# Tuning an antibody against a GIY-YIG domain protein

The target was a bacterial GIY-YIG domain-containing protein: MFYTYVLRSRKNQKLYYGYTNNLEKRIVEHNSGKDDFTRHNGPWDLVYFEEFTLKTEALKQERFFKSGKGREYVRGKLNNFQIGE

The starting antibody Fv had a heavy chain (HC) and a light chain (LC), each numbered sequentially: VH: EVQLVQSGAEVKKPGESLKISCKGSGYTSTINAMAWVRQMPGKGLEWMGMIFDNNGITRYSPSFQGQVTISADKSITTAYLQWSSLKASDTAMYYCARQNFDGLDYRVYWGQGTLVTVSS VL: DIVMTQTPLSSPVTLGQPASISCRSSQSLTEYDGDNSLSWLQQRPGQPPRLLIYKTDDRASGVPDRFSGSGAGTDFTLKISRVEAEDVGVYYCMQRGLFTSTFGGGTKVEIK

Computed backbone of the complex, before any changes:
Amino acid sequence: MFYTYVLRSRKNQKLYYGYTNNLEKRIVEHNSGKDDFTRHNGPWDLVYFEEFTLKTEALKQERFFKSGKGREYVRGKLNNFQIGE
Amino acid sequence: EVQLVQSGAEVKKPGESLKISCKGSGYTSTINAMAWVRQMPGKGLEWMGMIFDNNGITRYSPSFQGQVTISADKSITTAYLQWSSLKASDTAMYYCARQNFDGLDYRVYWGQGTLVTVSS
Amino acid sequence: DIVMTQTPLSSPVTLGQPASISCRSSQSLTEYDGDNSLSWLQQRPGQPPRLLIYKTDDRASGVPDRFSGSGAGTDFTLKISRVEAEDVGVYYCMQRGLFTSTFGGGTKVEIK
Repeated sequence: MFYTYVLRSRKNQKLYYGYTNNLEKRIVEHNSGKDDFTRHNGPWDLVYFEEFTLKTEALKQERFFKSGKGREYVRGKLNNFQIGE
Repeated sequence: EVQLVQSGAEVKKPGESLKISCKGSGYTSTINAMAWVRQMPGKGLEWMGMIFDNNGITRYSPSFQGQVTISADKSITTAYLQWSSLKASDTAMYYCARQNFDGLDYRVYWGQGTLVTVSS
Repeated sequence: DIVMTQTPLSSPVTLGQPASISCRSSQSLTEYDGDNSLSWLQQRPGQPPRLLIYKTDDRASGVPDRFSGSGAGTDFTLKISRVEAEDVGVYYCMQRGLFTSTFGGGTKVEIK
């Protein structure tokens, strides 16, 4: 399985968009300071993800998330999707 | 404050279908899942599976995969546990539980339970 | 799947005396920040479970300080410093992964 995901910085509320085949491991890597951008803006919370069987689909969705329309789509998911009222 | 309210007790016969509900409110995190937990009479807690509220992805314990369906309403705050054909061995208390995934927040919140009795 | 093994199965305790419950996981529960993803639940007779302790040693709201948690990695302990009558019930440890969760088998605490 492949995942397209969104992290939010606790420091400044910036969003980070990525893809991975191991979501739990990737979140650990971002929070361990191995990447320059994610190190400077950590710690990070997972706030959204989608799942795909094909790597090419996950990569396409990551590119979409990084587009202007994709950011609007993600914002809608963060603001409007709740089980609670 | 997180609150979970489950549908009322059910008395059913083997072979009947059933759908029970759990309505949640008061969430403060952005990644949540509604889990279902079985407790057979006099037994421990068994995690059955869950549904994530922000993407609708489901996960099942291997013991329950294909035995039940977990779902949620798209426009409201309700998750469901569903059987297509009940067995007497499905007699149990069923809890919904809210699992929080934000920031390594491991808190879990519980519904009041729904008693399901399946007998001839 | 992570297997959670709880001991003892039953813990009869004299009122006012301590109780200790052990939980062992088949895999380390340690996260990247050093915290452990282990919770303790209390289920009083006829009631739903309630969260007692999370992140190994953090007490949930309204939980008395006679309850304490400890441990790391694969070995965890719940202690009740002085058992009261209201502490009768079954205690479960619980681990939470992103995609699955598991419970220990439970420990019944009862007054002797």

All structures and outcomes here were computed from predicted interfaces, not measured.

## Trial 1: LC F99P

LC F99, in CDR-L3, rested against target Y3 and F49 and was changed to proline. Basically, this pushed predicted binding far downward. The variant could not be placed on the target with confidence. Proline removes the aromatic ring and restricts the backbone, and either could have been responsible. The starting design remained the reference.

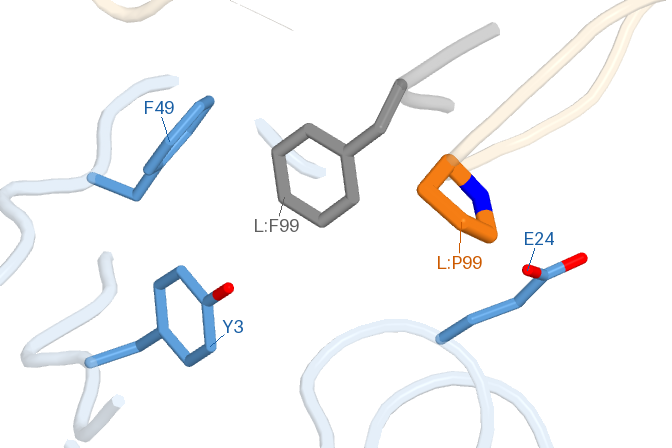
LC F99P, with the old side chain in gray, the new one in orange and target Y3, E24 and F49 in blue. These views use one predicted model apiece and draw its polar contacts as dashes; the text goes by what most predictions agree on, which may be fewer bonds.

## Trial 2: HC R98W

HC R98, in CDR-H3, only grazed target I83. Tryptophan here left modelled binding flat against the reference. The ring found no consistent partner, and HC Y27 and D53 lost their hold on target I83, which suggests those contacts mattered little. The change was dropped.

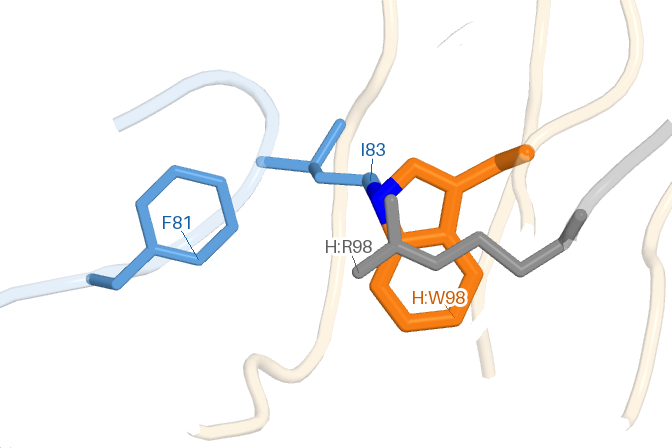
HC R98W, shown with target F81 and I83.

## Trial 3: LC L98H

LC L98, in CDR-L3, nestled among target L23, E24 and L46, its backbone hydrogen-bonded to E24. With histidine in its place, binding was expected to be poorer than the reference's. No reliable pose emerged, so the cause is uncertain, but a polar ring may be a poor partner for the target's leucines. Leucine stayed.

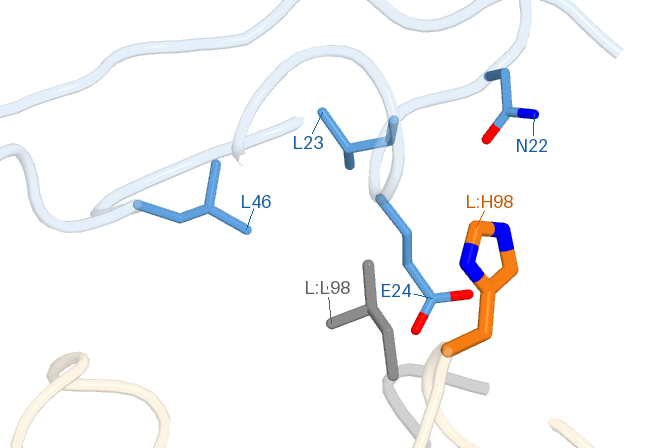
LC L98H laid onto the earlier design's pose, beside target N22, L23, E24 and L46.

## Trial 4: HC I31L

HC I31, in CDR-H1, lay against L46 and V47 on a target strand. Changing it to leucine appeared beneficial to predicted binding. Leucine kept those contacts and also reached target F49, while HC D53 lost touch with target I83. Moving the side chain's branch point farther from the backbone probably improved the fit to this hydrophobic patch. The variant became the reference.

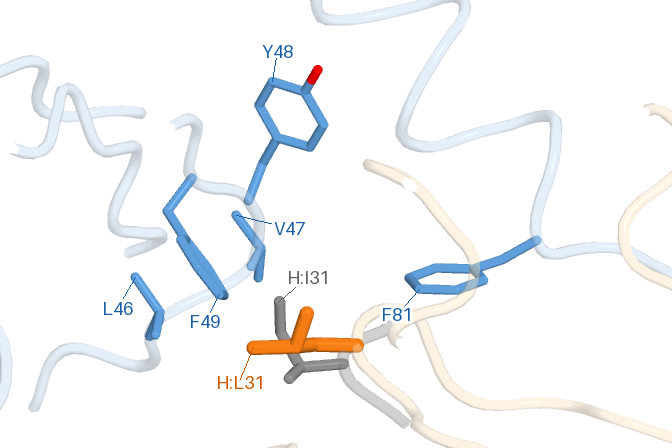
HC I31L beside target L46, V47, Y48, F49 and F81.

## Trial 5: HC N54Q

HC N54, in CDR-H2, hydrogen-bonded to the backbone of target V47 and leaned on target Y48 and F81. Lengthening it to glutamine moved computed binding essentially nowhere. Glutamine made the same contacts, suggesting that the amide mattered more than the exact length. The reference kept asparagine.

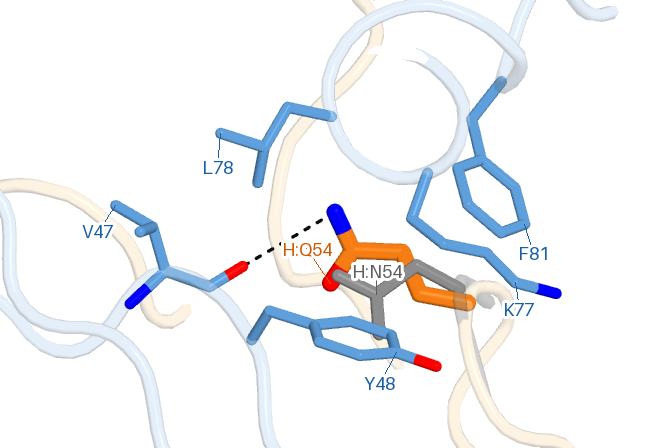
HC N54Q with target V47, Y48, K77, L78 and F81.

## Trial 6: LC L98V

Valine replaced LC L98, the leucine touching target L23, E24 and L46. Predicted binding was down against the reference. Valine retained the backbone hydrogen bond and contact with E24 but no longer reached L23 or L46. LC Y32 traded target I27 and V28 for P43, and LC F99 picked up target L23. The shorter side chain probably left the hydrophobic patch underfilled, and it was not kept.

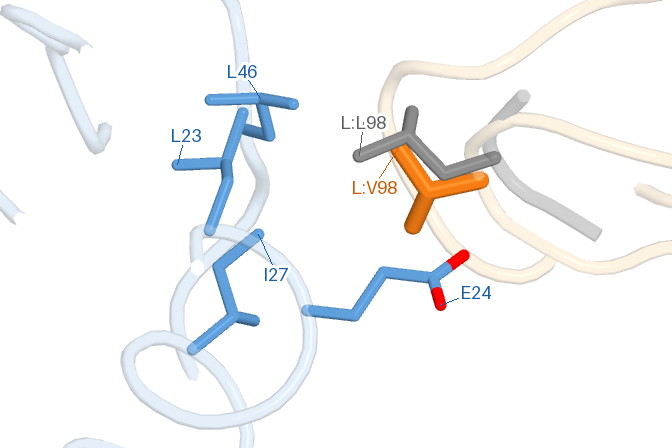
LC L98V with target L23, E24, I27 and L46.

## Trial 7: LC F99W

LC F99, lying against target Y3 and F49, was enlarged to tryptophan. With this change, binding was predicted to be comparable to the reference's. The larger ring kept those partners and added target L23 and E24, while LC Y32 lost target V28. The gains and losses may have cancelled out. Phenylalanine stayed.

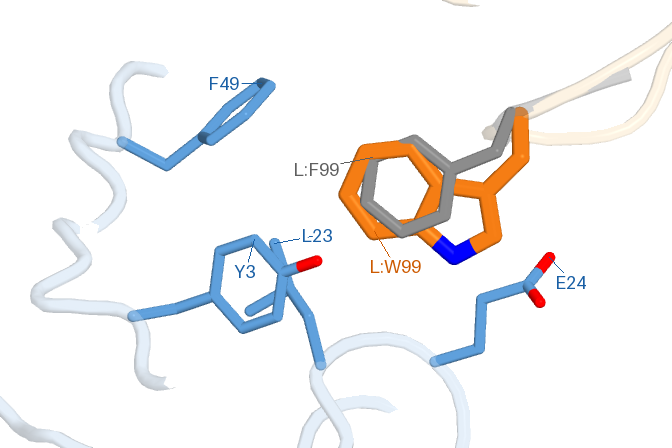
LC F99W among target Y3, L23, E24 and F49.

## Trial 8: HC N55M

HC N55, in CDR-H2, touched target Y48 and hydrogen-bonded to the backbone of target F49. Methionine here appeared detrimental to modelled binding. It touched the same residues but lost the hydrogen bond, a likely cause of the decline. HC T30 gained target L78, but HC D53 lost target F81, HC N54 lost target Y48, and HC K74 came near the likewise positive target K77. The reference stood.

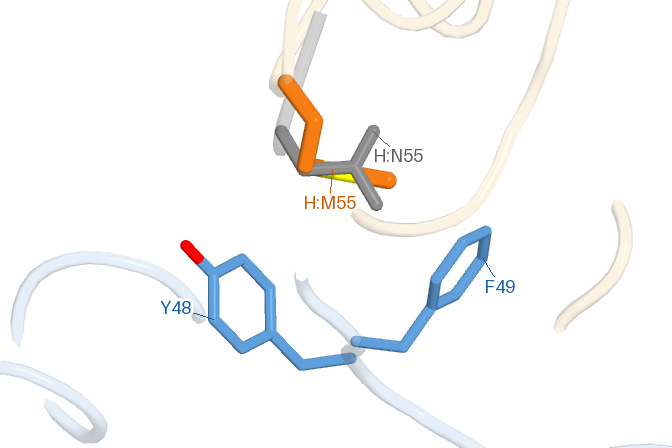
HC N55M next to target Y48 and F49.

## Trial 9: HC G26L

HC G26, in CDR-H1, had only a glancing contact with target I83. Basically, leucine here pushed predicted binding upward. The new side chain merely brushed target E85, but the pose shifted. HC D102 gained a salt bridge with target R8 and contact with D45, and HC T30 reached target L78, while HC D53 and N54 let go of target F81. The benefit was probably indirect, perhaps because replacing flexible glycine reshaped the loop. This variant, carrying HC I31L as well, became the reference.

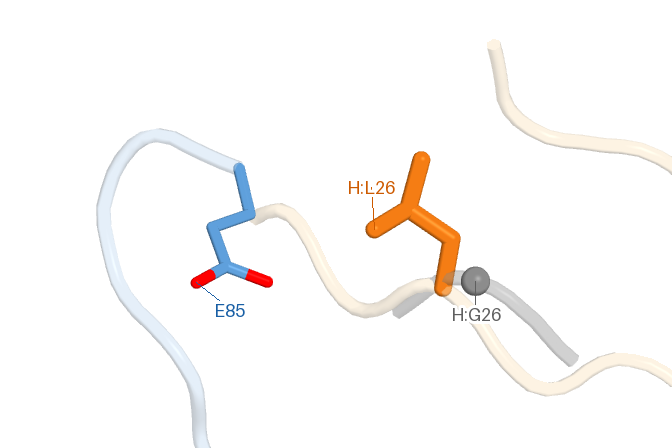
HC G26L, shown with target E85.

## Trial 10: HC D53L

HC D53, in CDR-H2, had no lasting contact with the target. Leucine in its place brought computed binding down from the reference. It reached target F81, but HC T30 lost its hydrogen bond to target R8 and its contact with L78, and HC N54 lost its bond to the target V47 backbone. The new hydrophobic contact apparently could not repay those losses, and aspartate stayed.

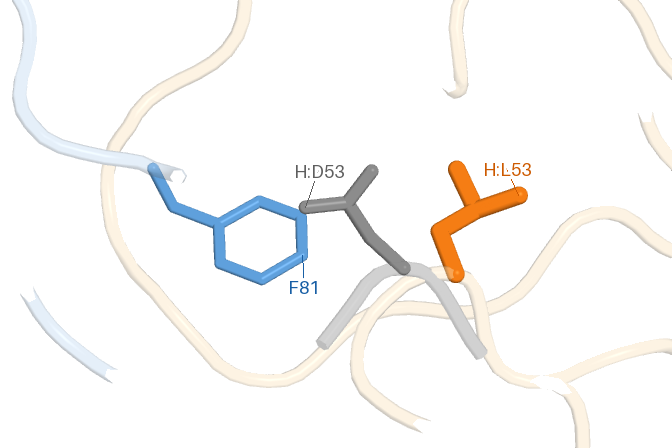
HC D53L beside target F81.

## Trial 11: HC F52W

HC F52, in CDR-H2, sat against target F49. With tryptophan there, binding was expected to be poorer than the reference's. The F49 contact survived, but HC N54 lost its hydrogen bond to target V47 and HC D102 came away from target D45. The bulkier ring may have nudged its neighbors out of position. The change was discarded.

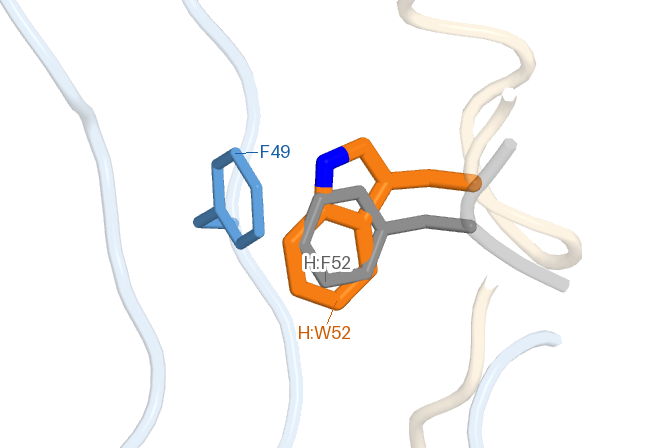
HC F52W next to target F49.

## Trial 12: LC F99N

LC F99, the partner of target Y3 and F49, became asparagine. This appeared detrimental to predicted binding. Asparagine only skimmed target Y3 and E24, and HC D102 lost contact with target D45. A small polar group probably could not stand in for a ring on this aromatic surface. The reference was unchanged.

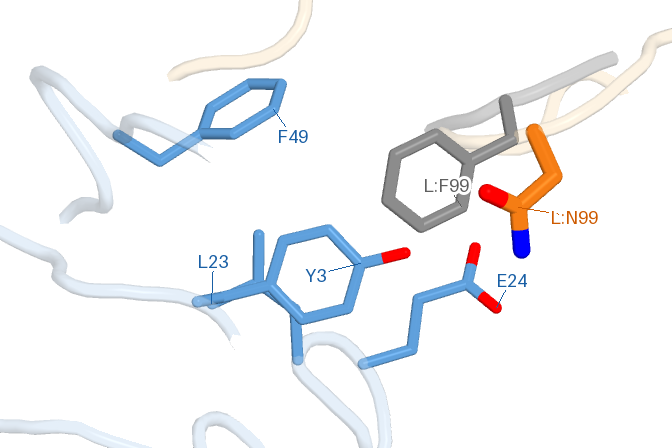
LC F99N with target Y3, L23, E24 and F49.

## Trial 13: HC L26H

HC L26, in faint contact with target E85, was changed to histidine. This pushed modelled binding downward. Histidine grazed target I83, HC D53, N54 and I76 settled against target F81, and HC D102 lost target D45. The pattern partly resembled the one seen with glycine, suggesting that position 26 influenced how the antibody was seated. Leucine stayed.

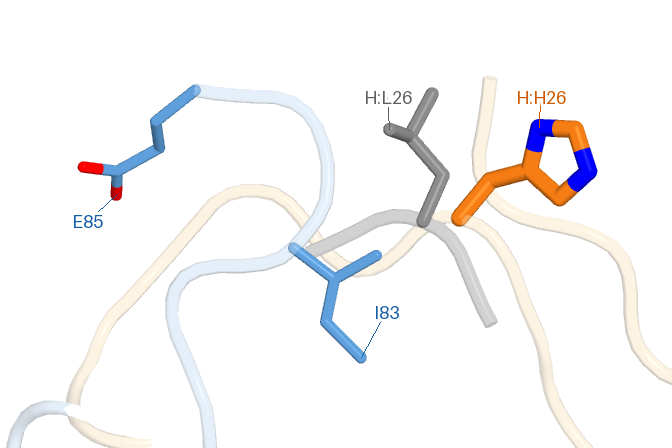
HC L26H, shown with target I83 and E85.

## Trial 14: HC G103L

HC G103, in CDR-H3, hydrogen-bonded through its backbone to target D45. With leucine here, predicted binding was flat against the reference. Leucine kept that bond and lay against target W44 and D45. The pose shifted, bringing HC L104 to target R10 but costing HC D102 its salt bridge with target R8 and its D45 contact. It looked like an even trade, and glycine stayed.

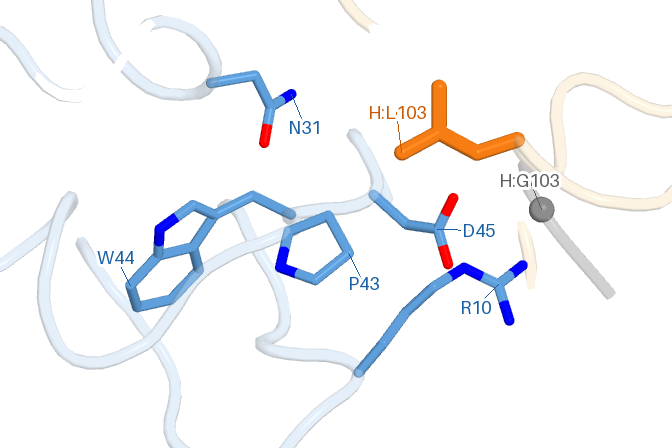
HC G103L with target R10, N31, P43, W44 and D45.

## Trial 15: HC N54L

HC N54 still hydrogen-bonded to the target V47 backbone and touched target Y48. With leucine substituted, binding was predicted to be poorer than the reference's. Only the Y48 contact remained, and the pose moved, separating HC T30 from target R8 and L78 and breaking the HC D102 salt bridge. Since glutamine had been tolerated, the missing amide was the likely cause. The change was dropped.

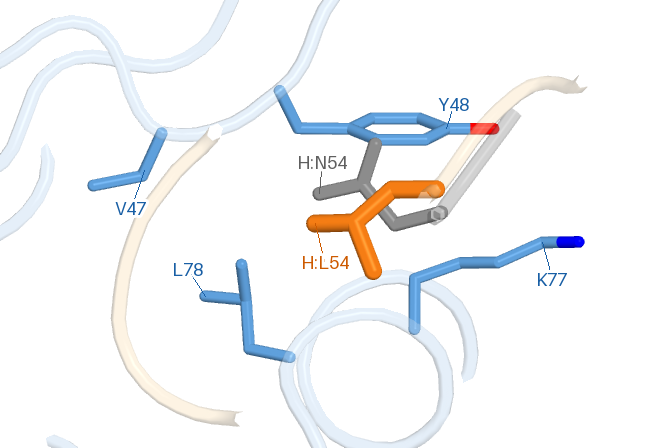
HC N54L with target V47, Y48, K77 and L78.

## Trial 16: LC F99W

Tryptophan again replaced LC F99 against target Y3 and F49, now in a reference carrying HC G26L. The change appeared detrimental to computed binding. The ring kept its partners and added target L23, though not E24 this time, and HC D102 lost target D45. Bulk that was neutral earlier may have fitted less well in the shifted pose. Phenylalanine was retained.

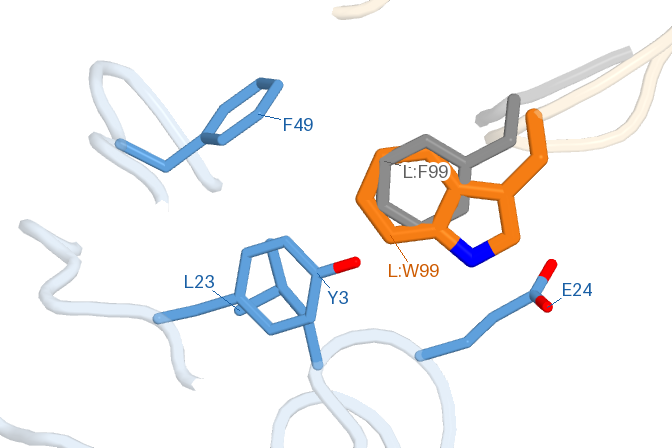
LC F99W beside target Y3, L23, E24 and F49.

## Trial 17: HC S29I

HC S29, in CDR-H1, lightly brushed target F81. Basically, isoleucine here pushed predicted binding downward. It made only marginal contacts with target R8, L78, F81 and Q82. The pose shifted, and neighboring HC T30 lost its hydrogen bond to target R8 and its contacts with V47 and L78. The larger, branched residue probably dislodged that threonine. Serine stayed.

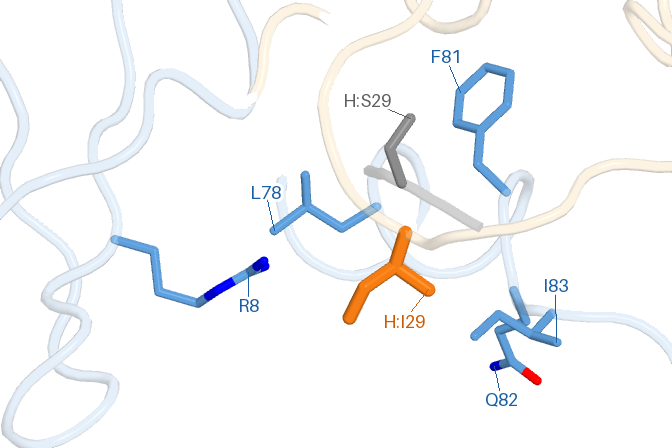
HC S29I with target R8, L78, F81, Q82 and I83.

## Trial 18: HC N55I

HC N55, which touched target Y48 and hydrogen-bonded to the target F49 backbone, became isoleucine. Modelled binding was far down against the reference. Like methionine, isoleucine touched Y48 and F49 without making the bond. HC N54 also gave up target V47 and Y48 for F81, and HC D102 lost its salt bridge. Branching near the backbone may have added loop distortion to the loss of the amide. The change was not kept.

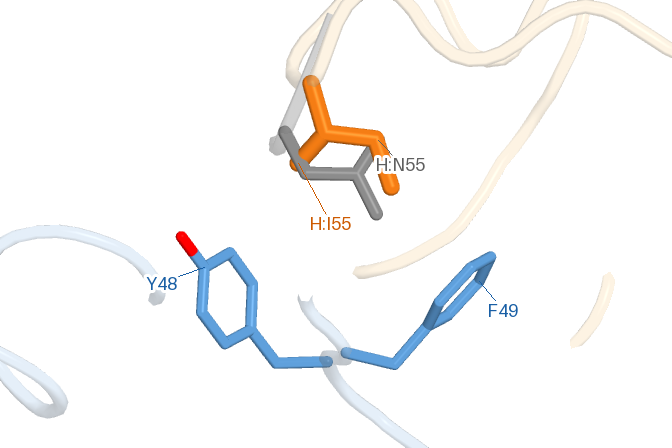
HC N55I next to target Y48 and F49.

## The final design and what this target wants

The best design came from trial 9, carried HC G26L and HC I31L, and was predicted to bind far better than the start: VH: EVQLVQSGAEVKKPGESLKISCKGSLYTSTLNAMAWVRQMPGKGLEWMGMIFDNNGITRYSPSFQGQVTISADKSITTAYLQWSSLKASDTAMYYCARQNFDGLDYRVYWGQGTLVTVSS VL: DIVMTQTPLSSPVTLGQPASISCRSSQSLTEYDGDNSLSWLQQRPGQPPRLLIYKTDDRASGVPDRFSGSGAGTDFTLKISRVEAEDVGVYYCMQRGLFTSTFGGGTKVEIK

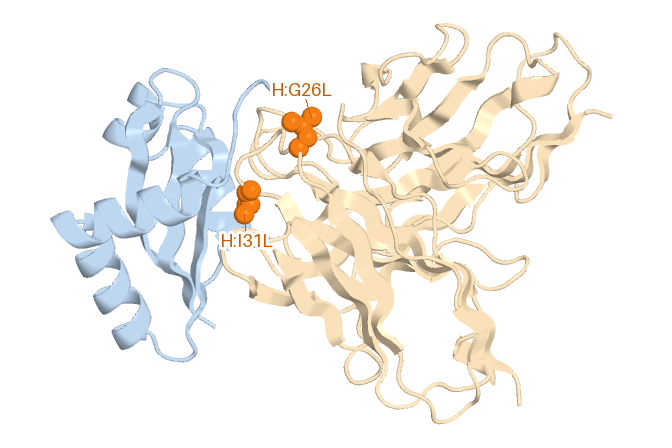
The whole final complex, with the target in pale blue, the binder in pale orange and the changed side chains, HC L26 and L31, as orange spheres.

The final interface was modelled with only moderate confidence. Within that limit, the predictions favored a binder that covered the target strand from D45 to E51. Its side chains were met by hydrophobic residues, with leucine preferred to isoleucine at HC 31 and phenylalanine to tryptophan at HC 52. Its backbone was met by amides: asparagine or glutamine at HC 54, and asparagine at HC 55. Alongside, the predictions favored leucine at LC 98, reaching target L23 and L46, and phenylalanine at LC 99, against target Y3 and F49. Leucine at HC 26 seemed to help by adjusting the pose.

Around this core, HC I57 lay along target F49 to E51 and HC T30 hydrogen-bonded to target R8. Salt bridges joined HC R59 to target E51, HC D102 to target R8 and LC D33 to target R10. None of these binder positions was varied, so their individual worth is untested.

The predictions argued against replacing the backbone-binding amides with hydrophobic residues, putting smaller or more polar residues at LC 98 and 99, and especially putting proline at LC 99. They also disfavored hydrophobic bulk at HC 29 and 53, where new contacts came at the expense of existing hydrogen bonds.